# Replacements in an antibody Fv designed against Cas2

The binder covered a largely helical face of the CRISPR-associated endoribonuclease Cas2 from a Planctomycetaceae bacterium, together with neighbouring loop and strand residues. The surface mixed charged side chains with leucines and alanines. All structures and binding effects described here came from computation, and none was measured.

Target sequence: MSVWIAAYDIADDKRRSRVASVLLRLGQRIQDSVFVLHLEPEDLPALRLELGAELARDDLFDLYPVDQRGHRSQWRWQRPIDEYNPVIDLD

Starting Fv: VH: EVQLVESGGGLVQPGGSLRLSCAASGLTLSYYAMSWVRQAPGKGLEWVSVFYNGGQTYNADSVKGRFTISRDNSKNTLYLQMNSLRAEDTAVYYCARISLFNSMDVWGQGTTVTVSS VL: DIQMTQSPSSLSASVGDRVTITCRASQSIRKFLNWYQQKPGKAPKLLIYAASTLQSGVPSRFSGSGSGTDFTLTISSLQPEDFAIYYCQEGTTDTDTYTFGPGTKVDIK

Computed backbone of the complex, before any changes:
């Protein structure tokens, strides 16, 4: 399992909603158009296939891996991430 | 080997409650969206509820307000809390992993819920 | 809400026959259509996802086609183990629902 940052810029409201729905299945939203995903490397080709079915020619979508060193160096100015959600139990 | 094993089914009176469990082995539930699907005796498949990895949940209209899906990552277990049960909730309940194109590629063998006076 | 229909509701066929089952959505679901096989007393099994992509381990006699509202599952040469009920299911990201069709029962003559 590895950590990824997904970011997109999609003008069409319906396509943007569809992409967000795919990403909510795989991880957590951290900004309006930015998600933290948890993926196995072998799942990446399948994810690209599904996203390709949603994205249009003019849409932007990026995936960046976050290795252990990068993760330890992160800096955030945000509200604290909830430690408990009665319908979600995160480690 | 990937397995989903449902439990917690049984006989309950109308208005009662049950909690179903789906224990996973060979996969980490927190990496996947998960679903409950039911099948009444002699009837087709009916989607009940979904838990997205991002924390969003959705319920079918037939169970909205009565059923709650949840997940305990430390136990690698998905739950379905069923309240205000009705006779029409009688079914075999399956848990399933959601995969590409919102397909369900791994299924448990089901647990039976019977709601009867 | 998306309504799903299937045709026929049941059919009887001989081993070796070509069998065709149709599924119709009440609105376009593009290619977000999945097919399942369920044998008596067993859990459903995914056969095809994204309208036409065969799930790993599924025999090549199964194929799917269609997009939009009309979809077809074809079994090119029916085998004895293909007796089952076949369900379509919409996986559209528009509604966050997972509606199944009513099923098509396939029996041997």
């Amino acid at each position: 399992m590895s950590v990824w940052i997904a970011a997109y810029d999609i003008a069409d409201d319906k396509r943007r909603s569809r992409v967000a729905s795919v990403l909510l299945r795989l991880g957590q939203r951290i900004q309006d158009s930015v998600f933290v995903l948890h993926l196995e490397p072998e799942d990446l080709p399948a994810l690209r296939l599904e996203l390709g079915a949603e994205l249009a020619r003019d849409d932007l979508f990026d995936l960046y891996p976050v290795d252990q060193r990068g993760h330890r160096s992160q800096w955030r100015w945000q509200r604290p991430i909830d430690e408990y959600n009665p319908v979600i139990d995160l480690d | 080997e990937v397995q989903l094993v449902e439990s917690g089914g049984g006989l309950v009176q109308p208005g009662g409650s049950l909690r179903l469990s789906c224990a996973a082995s060979g996969l980490t539930l927190s990496y996947y969206a998960m679903s409950w699907v039911r099948q009444a005796p002699g009837k087709g498949l009916e989607w009940v509820s979904v838990f997205y990895n991002g924390g969003q949940t959705y319920n079918a209209d037939s169970v909205k307000g009565r059923f709650t899906i949840s997940r305990d990552n430390s136990k690698n277990t998905l739950y379905l809390q069923m309240n205000s049960l009705r006779a029409e909730d009688t079914a075999v309940y399956y848990c399933a992993r959601i995969s590409l194109f919102n397909s369900m590629d791994v299924w448990g063998q089901g647990t039976t819920v019977t709601v009867s006076s | 809400d998306i309504q799903m229909t299937q045709s026929p509701s049941s059919l009887s066929a001989s081993v070796g026959d070509r069998v065709t089952i149709t599924c119709r959505a009440s609105q376009s679901i593009r290619k977000f259509l999945n097919w399942y096989q369920q044998k008596p007393g067993k859990a459903p099994k995914l056969l095809i996802y994204a309208a036409s992509t065969l799930q790993s381990g599924v025999p090549s006699r199964f194929s799917g086609s269609g997009s939009g509202t009309d979809f077809t599952l074809t079994i090119s040469s029916l085998q004895p183990e293909d007796f089952a009920i076949y369900y379509c299911q919409e996986g559209t990201t528009d509604t966050d629902t997972y509606t199944f069709g009513p099923g098509t029962k396939v029996d041997i003559k």

Numbering is sequential along each chain. H: and L: mark the binder's heavy and light chains, and unprefixed residues belong to the target. Each mutant was made from, and compared with, the best design so far, called the incumbent.

## 1. L:p.Thr93Ile

The L:p.Thr93Ile mutant was predicted to be a stronger binder than the starting design and became the incumbent. In CDR-L3, L:Thr93 had packed against Arg18 and Ser21 and hydrogen-bonded to Glu54. Isoleucine gave up that bond and lay against Arg18 and Glu54. The pose also shifted, bringing the CDR-H1 backbone into hydrogen bonds with Arg25, Gly27 and Gln28, so the gain may have reflected reseating more than the side chain itself.

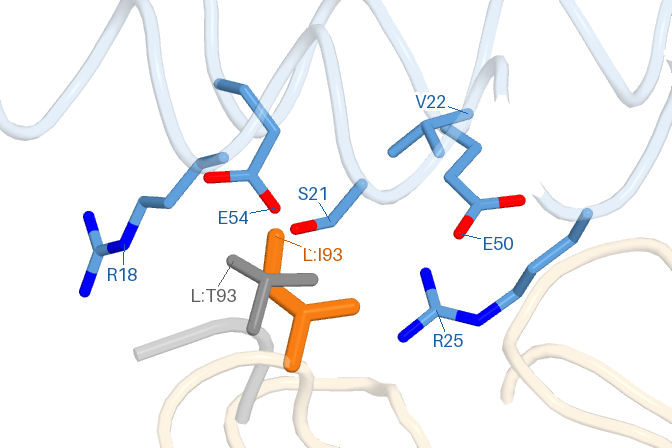
L:p.Thr93Ile is shown near Arg18, Ser21 and Glu54, with the old side chain gray, the new one orange and target residues blue. Throughout, dashed lines are the polar contacts of just the one model drawn; the text goes by what most predictions agree on, which may be fewer bonds.

## 2. H:p.Gly55Ile

With H:p.Gly55Ile, the binder was expected to bind about equally well, and the incumbent stayed. Neither glycine nor isoleucine made lasting target contact from this CDR-H2 position, so the added bulk apparently had nothing to rest on.

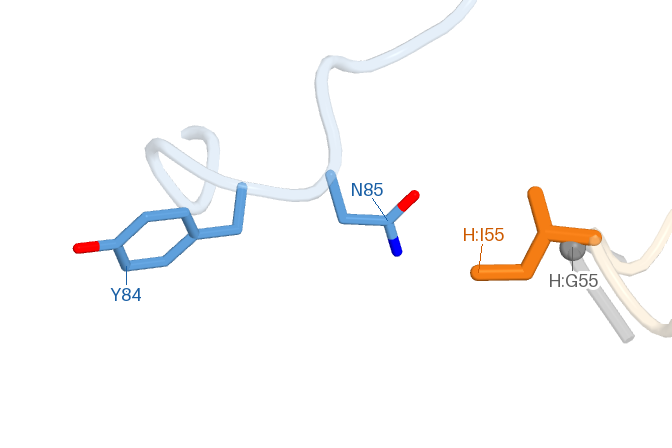
H:p.Gly55Ile is shown with Tyr84 and Asn85.

## 3. H:p.Leu100Phe

Compared with the incumbent, the H:p.Leu100Phe mutant showed a computed gain in affinity and was carried forward. In CDR-H3, leucine had rested on Asp43, Ala46 and Leu47. Phenylalanine kept these partners and also reached Leu26. The larger ring probably filled this mostly nonpolar patch better, although the backbone bond between H:Tyr31 and Gly27 was lost.

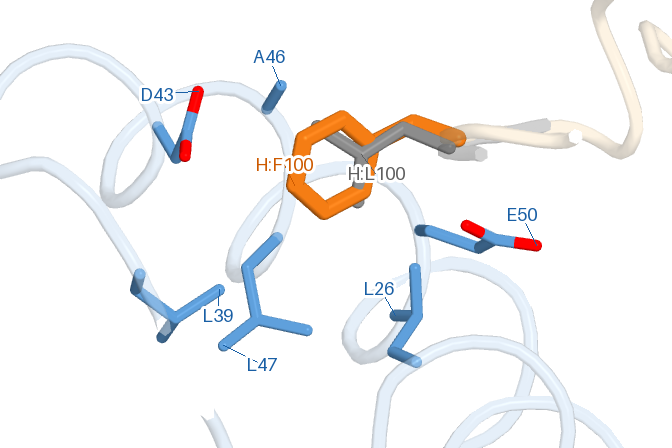
H:p.Leu100Phe is shown among Leu26, Asp43, Ala46 and Leu47.

## 4. H:p.Phe101Tyr

Predicted binding after H:p.Phe101Tyr was worse than that of the incumbent, and the replacement was dropped. Both CDR-H3 rings packed against Leu49 and Glu50, with a bond from the binder's backbone to Glu50. Tyrosine even added a hydrogen bond to the Leu49 backbone. The contacts did not explain the loss, though stripping water from the hydroxyl may have cost more than the bond returned.

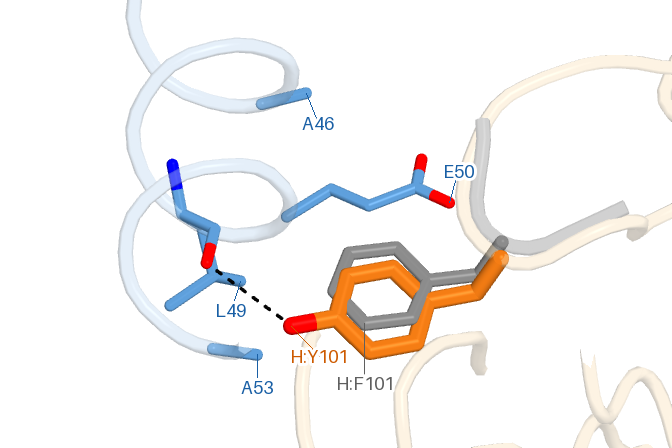
H:p.Phe101Tyr is shown beside Leu49, Glu50 and Ala53.

## 5. H:p.Tyr52Met/p.Asn53His/p.Phe100Lys/p.Phe101Tyr

Given H:p.Tyr52Met/p.Asn53His/p.Phe100Lys/p.Phe101Tyr, the binder was predicted to bind far worse, and the incumbent stayed. Previously, H:Tyr52 had lain against Arg25, H:Asn53 had bonded to the Gly27 backbone, and the CDR-H3 phenylalanines had covered Leu26, Leu47 and Leu49. The mutant could not be placed reliably on the target. Lysine in a leucine-lined patch was a plausible liability, but no single replacement could be blamed.

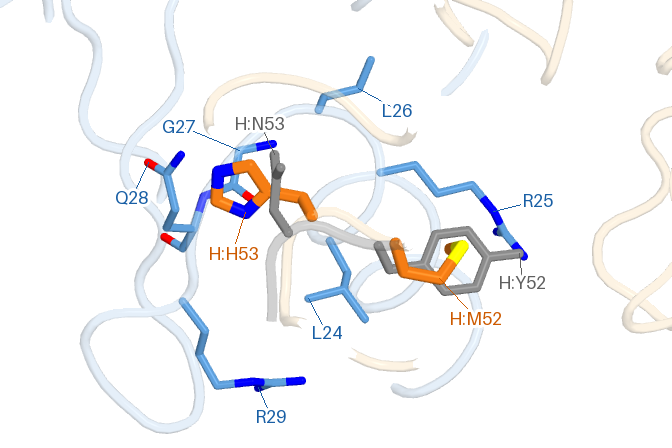
H:p.Tyr52Met/p.Asn53His is shown near Leu24, Arg25 and Gly27, with the mutant laid onto the earlier design's pose.

## 6. L:p.Phe32Tyr

The L:p.Phe32Tyr mutant was modelled as a stronger binder and became the incumbent. In CDR-L1, phenylalanine had rested on Ala53. Tyrosine packed against Glu50 and Glu54 and hydrogen-bonded to both, suggesting that a hydroxyl suited this acidic stretch of helix. Meanwhile, Arg25 exchanged its bonds with H:Ala33 and H:Asn102 for contacts with CDR-L3.

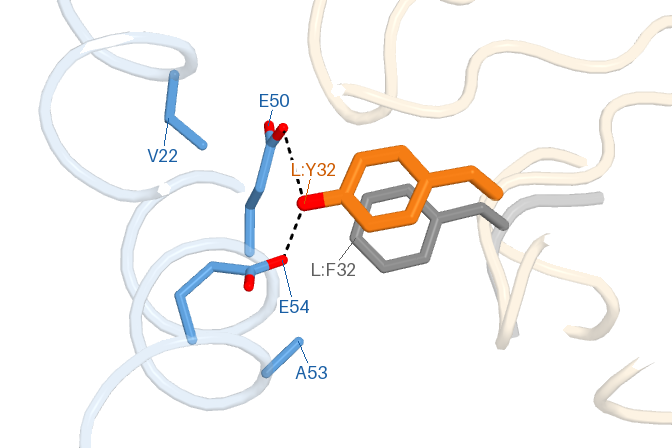
L:p.Phe32Tyr is shown beside Glu50, Ala53 and Glu54.

## 7. L:p.Ile93Thr

With the reversion L:p.Ile93Thr, the binder was expected to bind about equally well, so isoleucine stayed. It had been touching Arg18, Val22, Arg25 and Glu54, whereas threonine packed only against Arg18 and recovered its hydrogen bond to Glu54. Isoleucine's earlier advantage thus seemed to depend on context, perhaps fading once L:Tyr32 engaged Glu54.

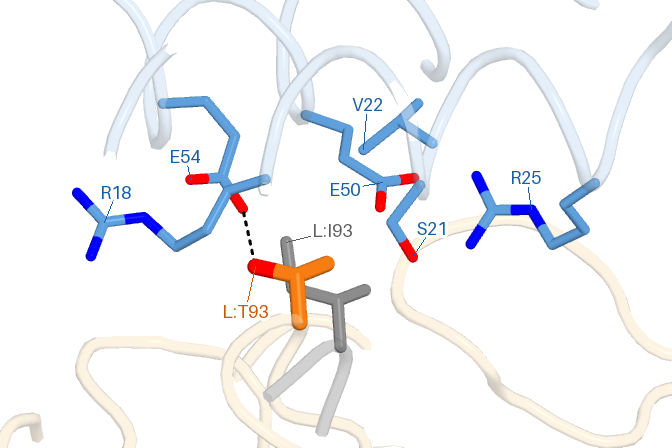
L:p.Ile93Thr is shown with Arg18, Val22, Arg25 and Glu54.

## 8. L:p.Thr92Tyr/p.Tyr98Trp

Compared with the incumbent, the L:p.Thr92Tyr/p.Tyr98Trp mutant showed essentially no change in computed affinity and was set aside. Both original CDR-L3 residues had only grazed Arg25. The new tyrosine brushed Arg18, and tryptophan found no persistent partner. Heavy-chain bonds to Arg25 returned while L:Tyr32 lost its bond to Glu50, so the larger rings appeared to redistribute contacts without net benefit.

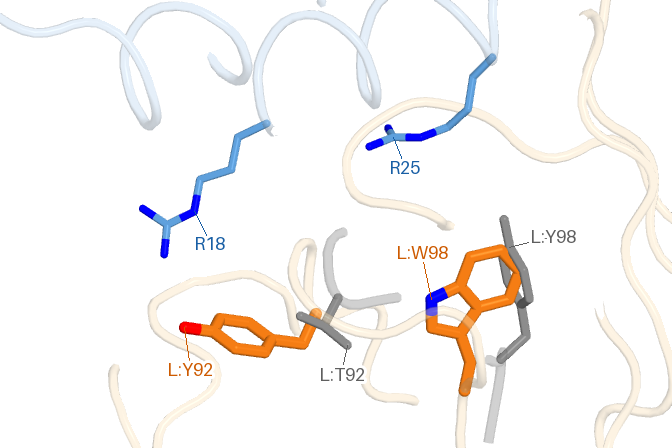
L:p.Thr92Tyr/p.Tyr98Trp is shown with Arg18 and Arg25.

## 9. H:p.Tyr32Phe

Predicted binding after H:p.Tyr32Phe was on par with that of the incumbent, which stayed. This CDR-H1 ring went from skimming Met1 to packing against it. The hydroxyl seemed dispensable, but the closer nonpolar contact brought no evident reward.

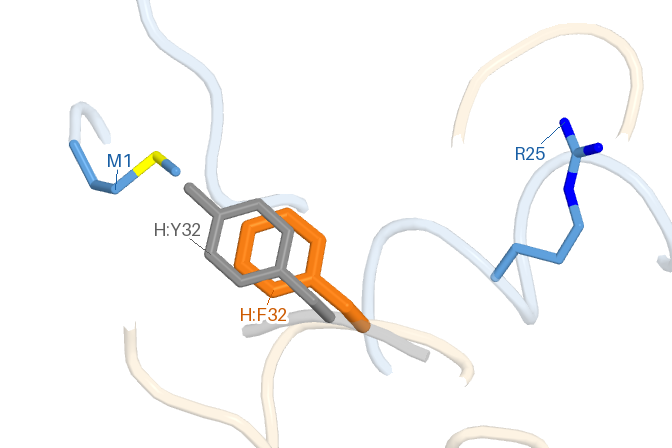
H:p.Tyr32Phe is shown near Met1 and Arg25.

## 10. L:p.Tyr49Val

Given L:p.Tyr49Val, the binder was predicted to bind worse, and tyrosine was retained. Although a framework residue, L:Tyr49 had packed against Ala46, which the shorter valine did not hold. L:Tyr32 also lost its hydrogen bond to Glu50. The ring therefore probably both covered the helix and helped position nearby binder residues.

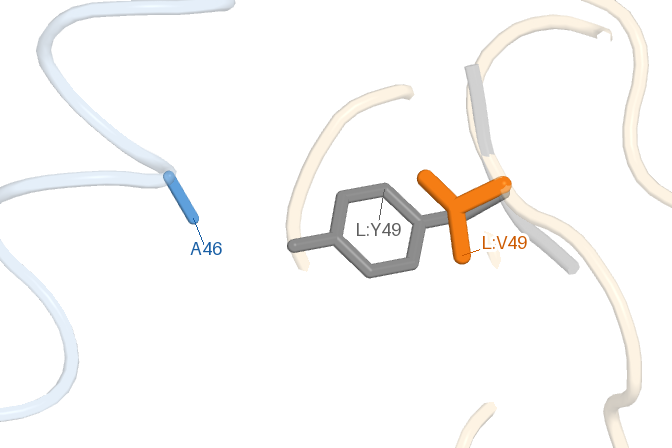
L:p.Tyr49Val is shown with Ala46.

## 11. H:p.Asn102Thr

The H:p.Asn102Thr mutant was about level with the incumbent in modelled binding and was not kept. Both small polar residues packed against Arg25 from CDR-H3. That arginine gained contacts with H:Ala33 and H:Ile98 but lost its bond to H:Tyr52, suggesting that it could be accommodated in several comparable ways.

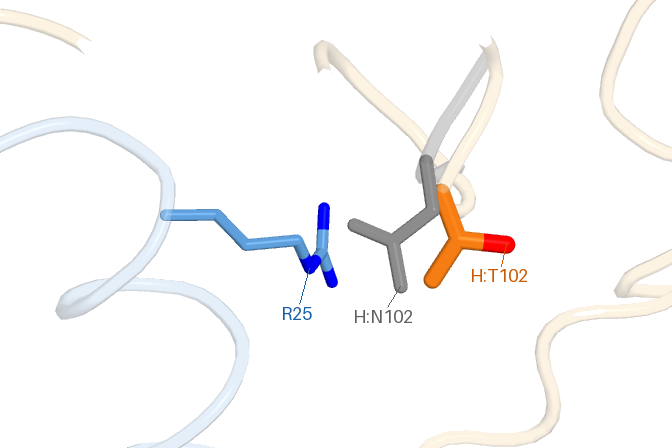
H:p.Asn102Thr is shown beside Arg25.

## 12. H:p.Tyr31Asp/p.Tyr52Val/p.Phe100Tyr/p.Phe101Tyr

With H:p.Tyr31Asp/p.Tyr52Val/p.Phe100Tyr/p.Phe101Tyr, the binder was expected to bind far worse, and the incumbent stayed. The replacements removed the rings that had met Met1, His38 and Arg25, and added hydroxyls to both CDR-H3 phenylalanines. No dependable binding arrangement emerged. Lost packing and added polarity may both have contributed, but only H:p.Phe101Tyr had been tested alone, when it lowered predicted affinity.

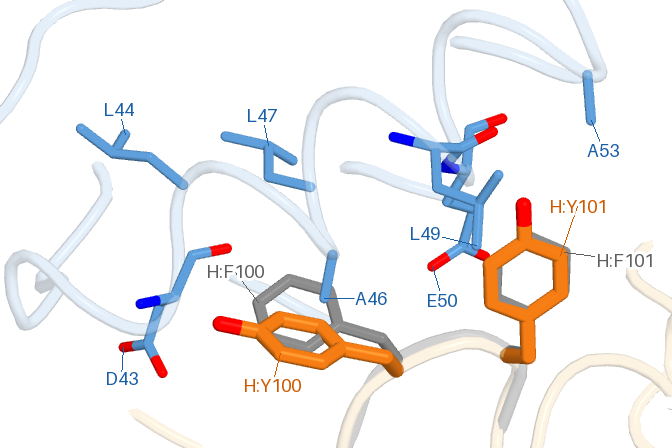
H:p.Phe100Tyr/p.Phe101Tyr is shown near Asp43, Leu47, Leu49 and Glu50, with the mutant laid onto the earlier design's pose.

## 13. H:p.Ser99Lys/p.Met104Phe

Compared with the incumbent, the H:p.Ser99Lys/p.Met104Phe mutant showed a computed gain in affinity, and both replacements were carried forward. Neither original CDR-H3 residue had made sustained target contact. Lysine reached Asp43 and formed a salt bridge, while phenylalanine remained off the interface. The charge pair offered the more visible explanation, but an effect of H:Phe104 on loop shape could not be excluded.

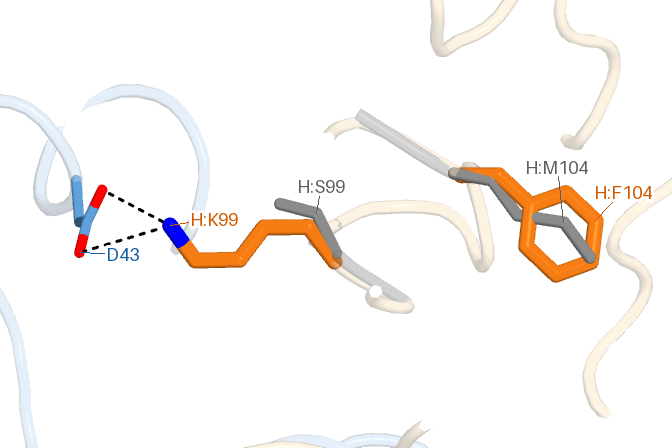
H:p.Ser99Lys/p.Met104Phe is shown with Asp43.

## 14. L:p.Thr53Ile/p.Asp96Asn

Predicted binding after L:p.Thr53Ile/p.Asp96Asn was on par with that of the incumbent, which stayed. In CDR-L2, isoleucine packed against Leu49, which threonine had merely brushed. In CDR-L3, asparagine turned a salt bridge with Arg25 into a hydrogen bond. Better packing may have offset the lost charge pair, or neither may have mattered much.

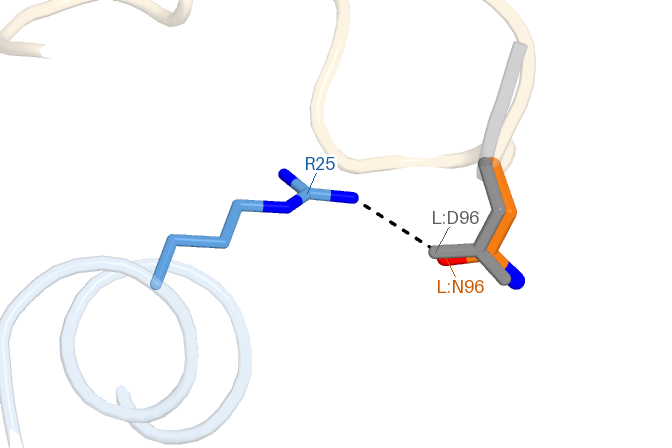
L:p.Asp96Asn is shown beside Arg25.

## 15. H:p.Tyr32Phe/p.Tyr52Ile/p.Gln56Ile/L:p.Tyr98Arg

Given H:p.Tyr32Phe/p.Tyr52Ile/p.Gln56Ile/L:p.Tyr98Arg, the binder was predicted to bind better, and this mutant became the incumbent. H:Phe32 packed against Met1 and Leu26, where tyrosine had only skimmed Met1. H:Ile52 lay against Leu24, while H:Ile56, like glutamine before it, scarcely reached that leucine. L:Arg98 made no lasting contact.

Arg25 lost its hydrogen bonds to H:Tyr52 and L:Tyr98 but gained a backbone bond with H:Ala33 and packing from H:Ile98. A closer nonpolar fit around this stretch may have helped. No replacement could be credited individually, and H:p.Tyr32Phe alone had earlier been neutral.

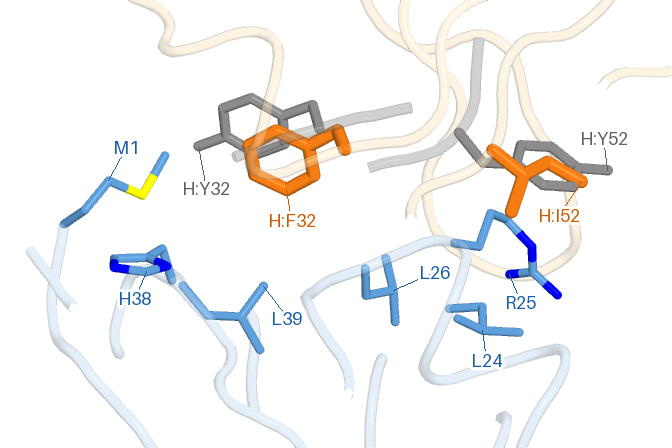
H:p.Tyr32Phe/p.Tyr52Ile is shown with Met1, Leu24, Arg25 and Leu26.

## 16. H:p.Phe32Met

The H:p.Phe32Met mutant was little different from the incumbent in modelled binding, so phenylalanine stayed. Methionine only grazed Met1 and Arg25, giving up the ring's packing against Met1 and Leu26. H:Lys99 picked up contact with Leu26, perhaps compensating, while H:Ala33 and H:Ile98 lost contacts with Arg25. An aromatic ring did not appear essential here.

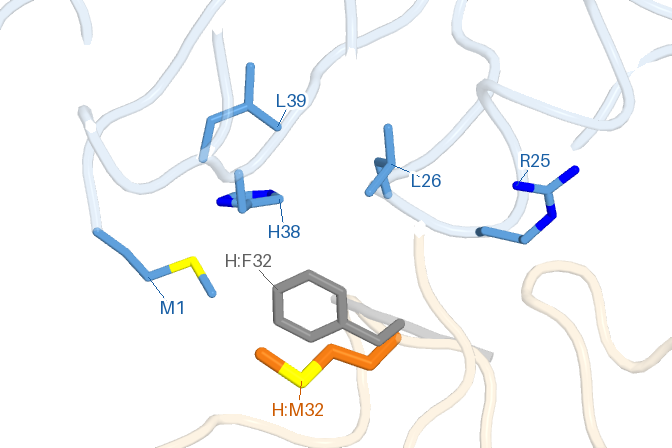
H:p.Phe32Met is shown near Met1, Arg25 and Leu26.

## Final design and the target's preferences

Mutant 15 was the overall best, with a confidently modelled interface and far better predicted binding than the starting Fv. It carried H:p.Tyr32Phe/p.Tyr52Ile/p.Gln56Ile/p.Ser99Lys/p.Leu100Phe/p.Met104Phe and L:p.Phe32Tyr/p.Thr93Ile/p.Tyr98Arg.

Final Fv: VH: EVQLVESGGGLVQPGGSLRLSCAASGLTLSYFAMSWVRQAPGKGLEWVSVFINGGITYNADSVKGRFTISRDNSKNTLYLQMNSLRAEDTAVYYCARIKFFNSFDVWGQGTTVTVSS VL: DIQMTQSPSSLSASVGDRVTITCRASQSIRKYLNWYQQKPGKAPKLLIYAASTLQSGVPSRFSGSGSGTDFTLTISSLQPEDFAIYYCQEGTIDTDTRTFGPGTKVDIK

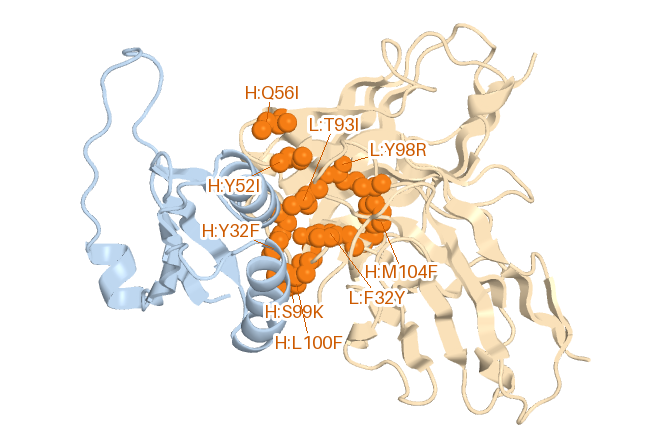
The whole final complex is shown with the target pale blue, the binder pale orange and side chains differing from the start as orange spheres.

The predictions favored a nonpolar core: H:Phe100 on the patch formed by Leu26, Ala46 and Leu47, H:Phe101 against Leu49 and Glu50, and the ring of L:Tyr49 over Ala46. Beside it, they favored a hydrogen-bonding tyrosine at L:32 for Glu50 and Glu54. H:Lys99 opposite Asp43 and H:Ile52 against Leu24 also belonged to favored designs, though neither was tested alone.

CDR-H1 and H:Asn53 held the stretch from Leu24 to Gln28 largely through backbone hydrogen bonds. Salt bridges from L:Arg30 to Glu54 and from L:Asp94 to Arg18 remained from the start, their importance untested. H:32, H:102 and, in the later background, L:93 tolerated the alternatives tried.

The predictions gave no reward for bulk at H:55 or for the larger rings tried together at L:92 and L:98. They argued against a hydroxyl on H:Phe101, against shortening L:Tyr49 to valine, and against combinations that made both CDR-H3 phenylalanines more polar while altering other heavy-chain contacts.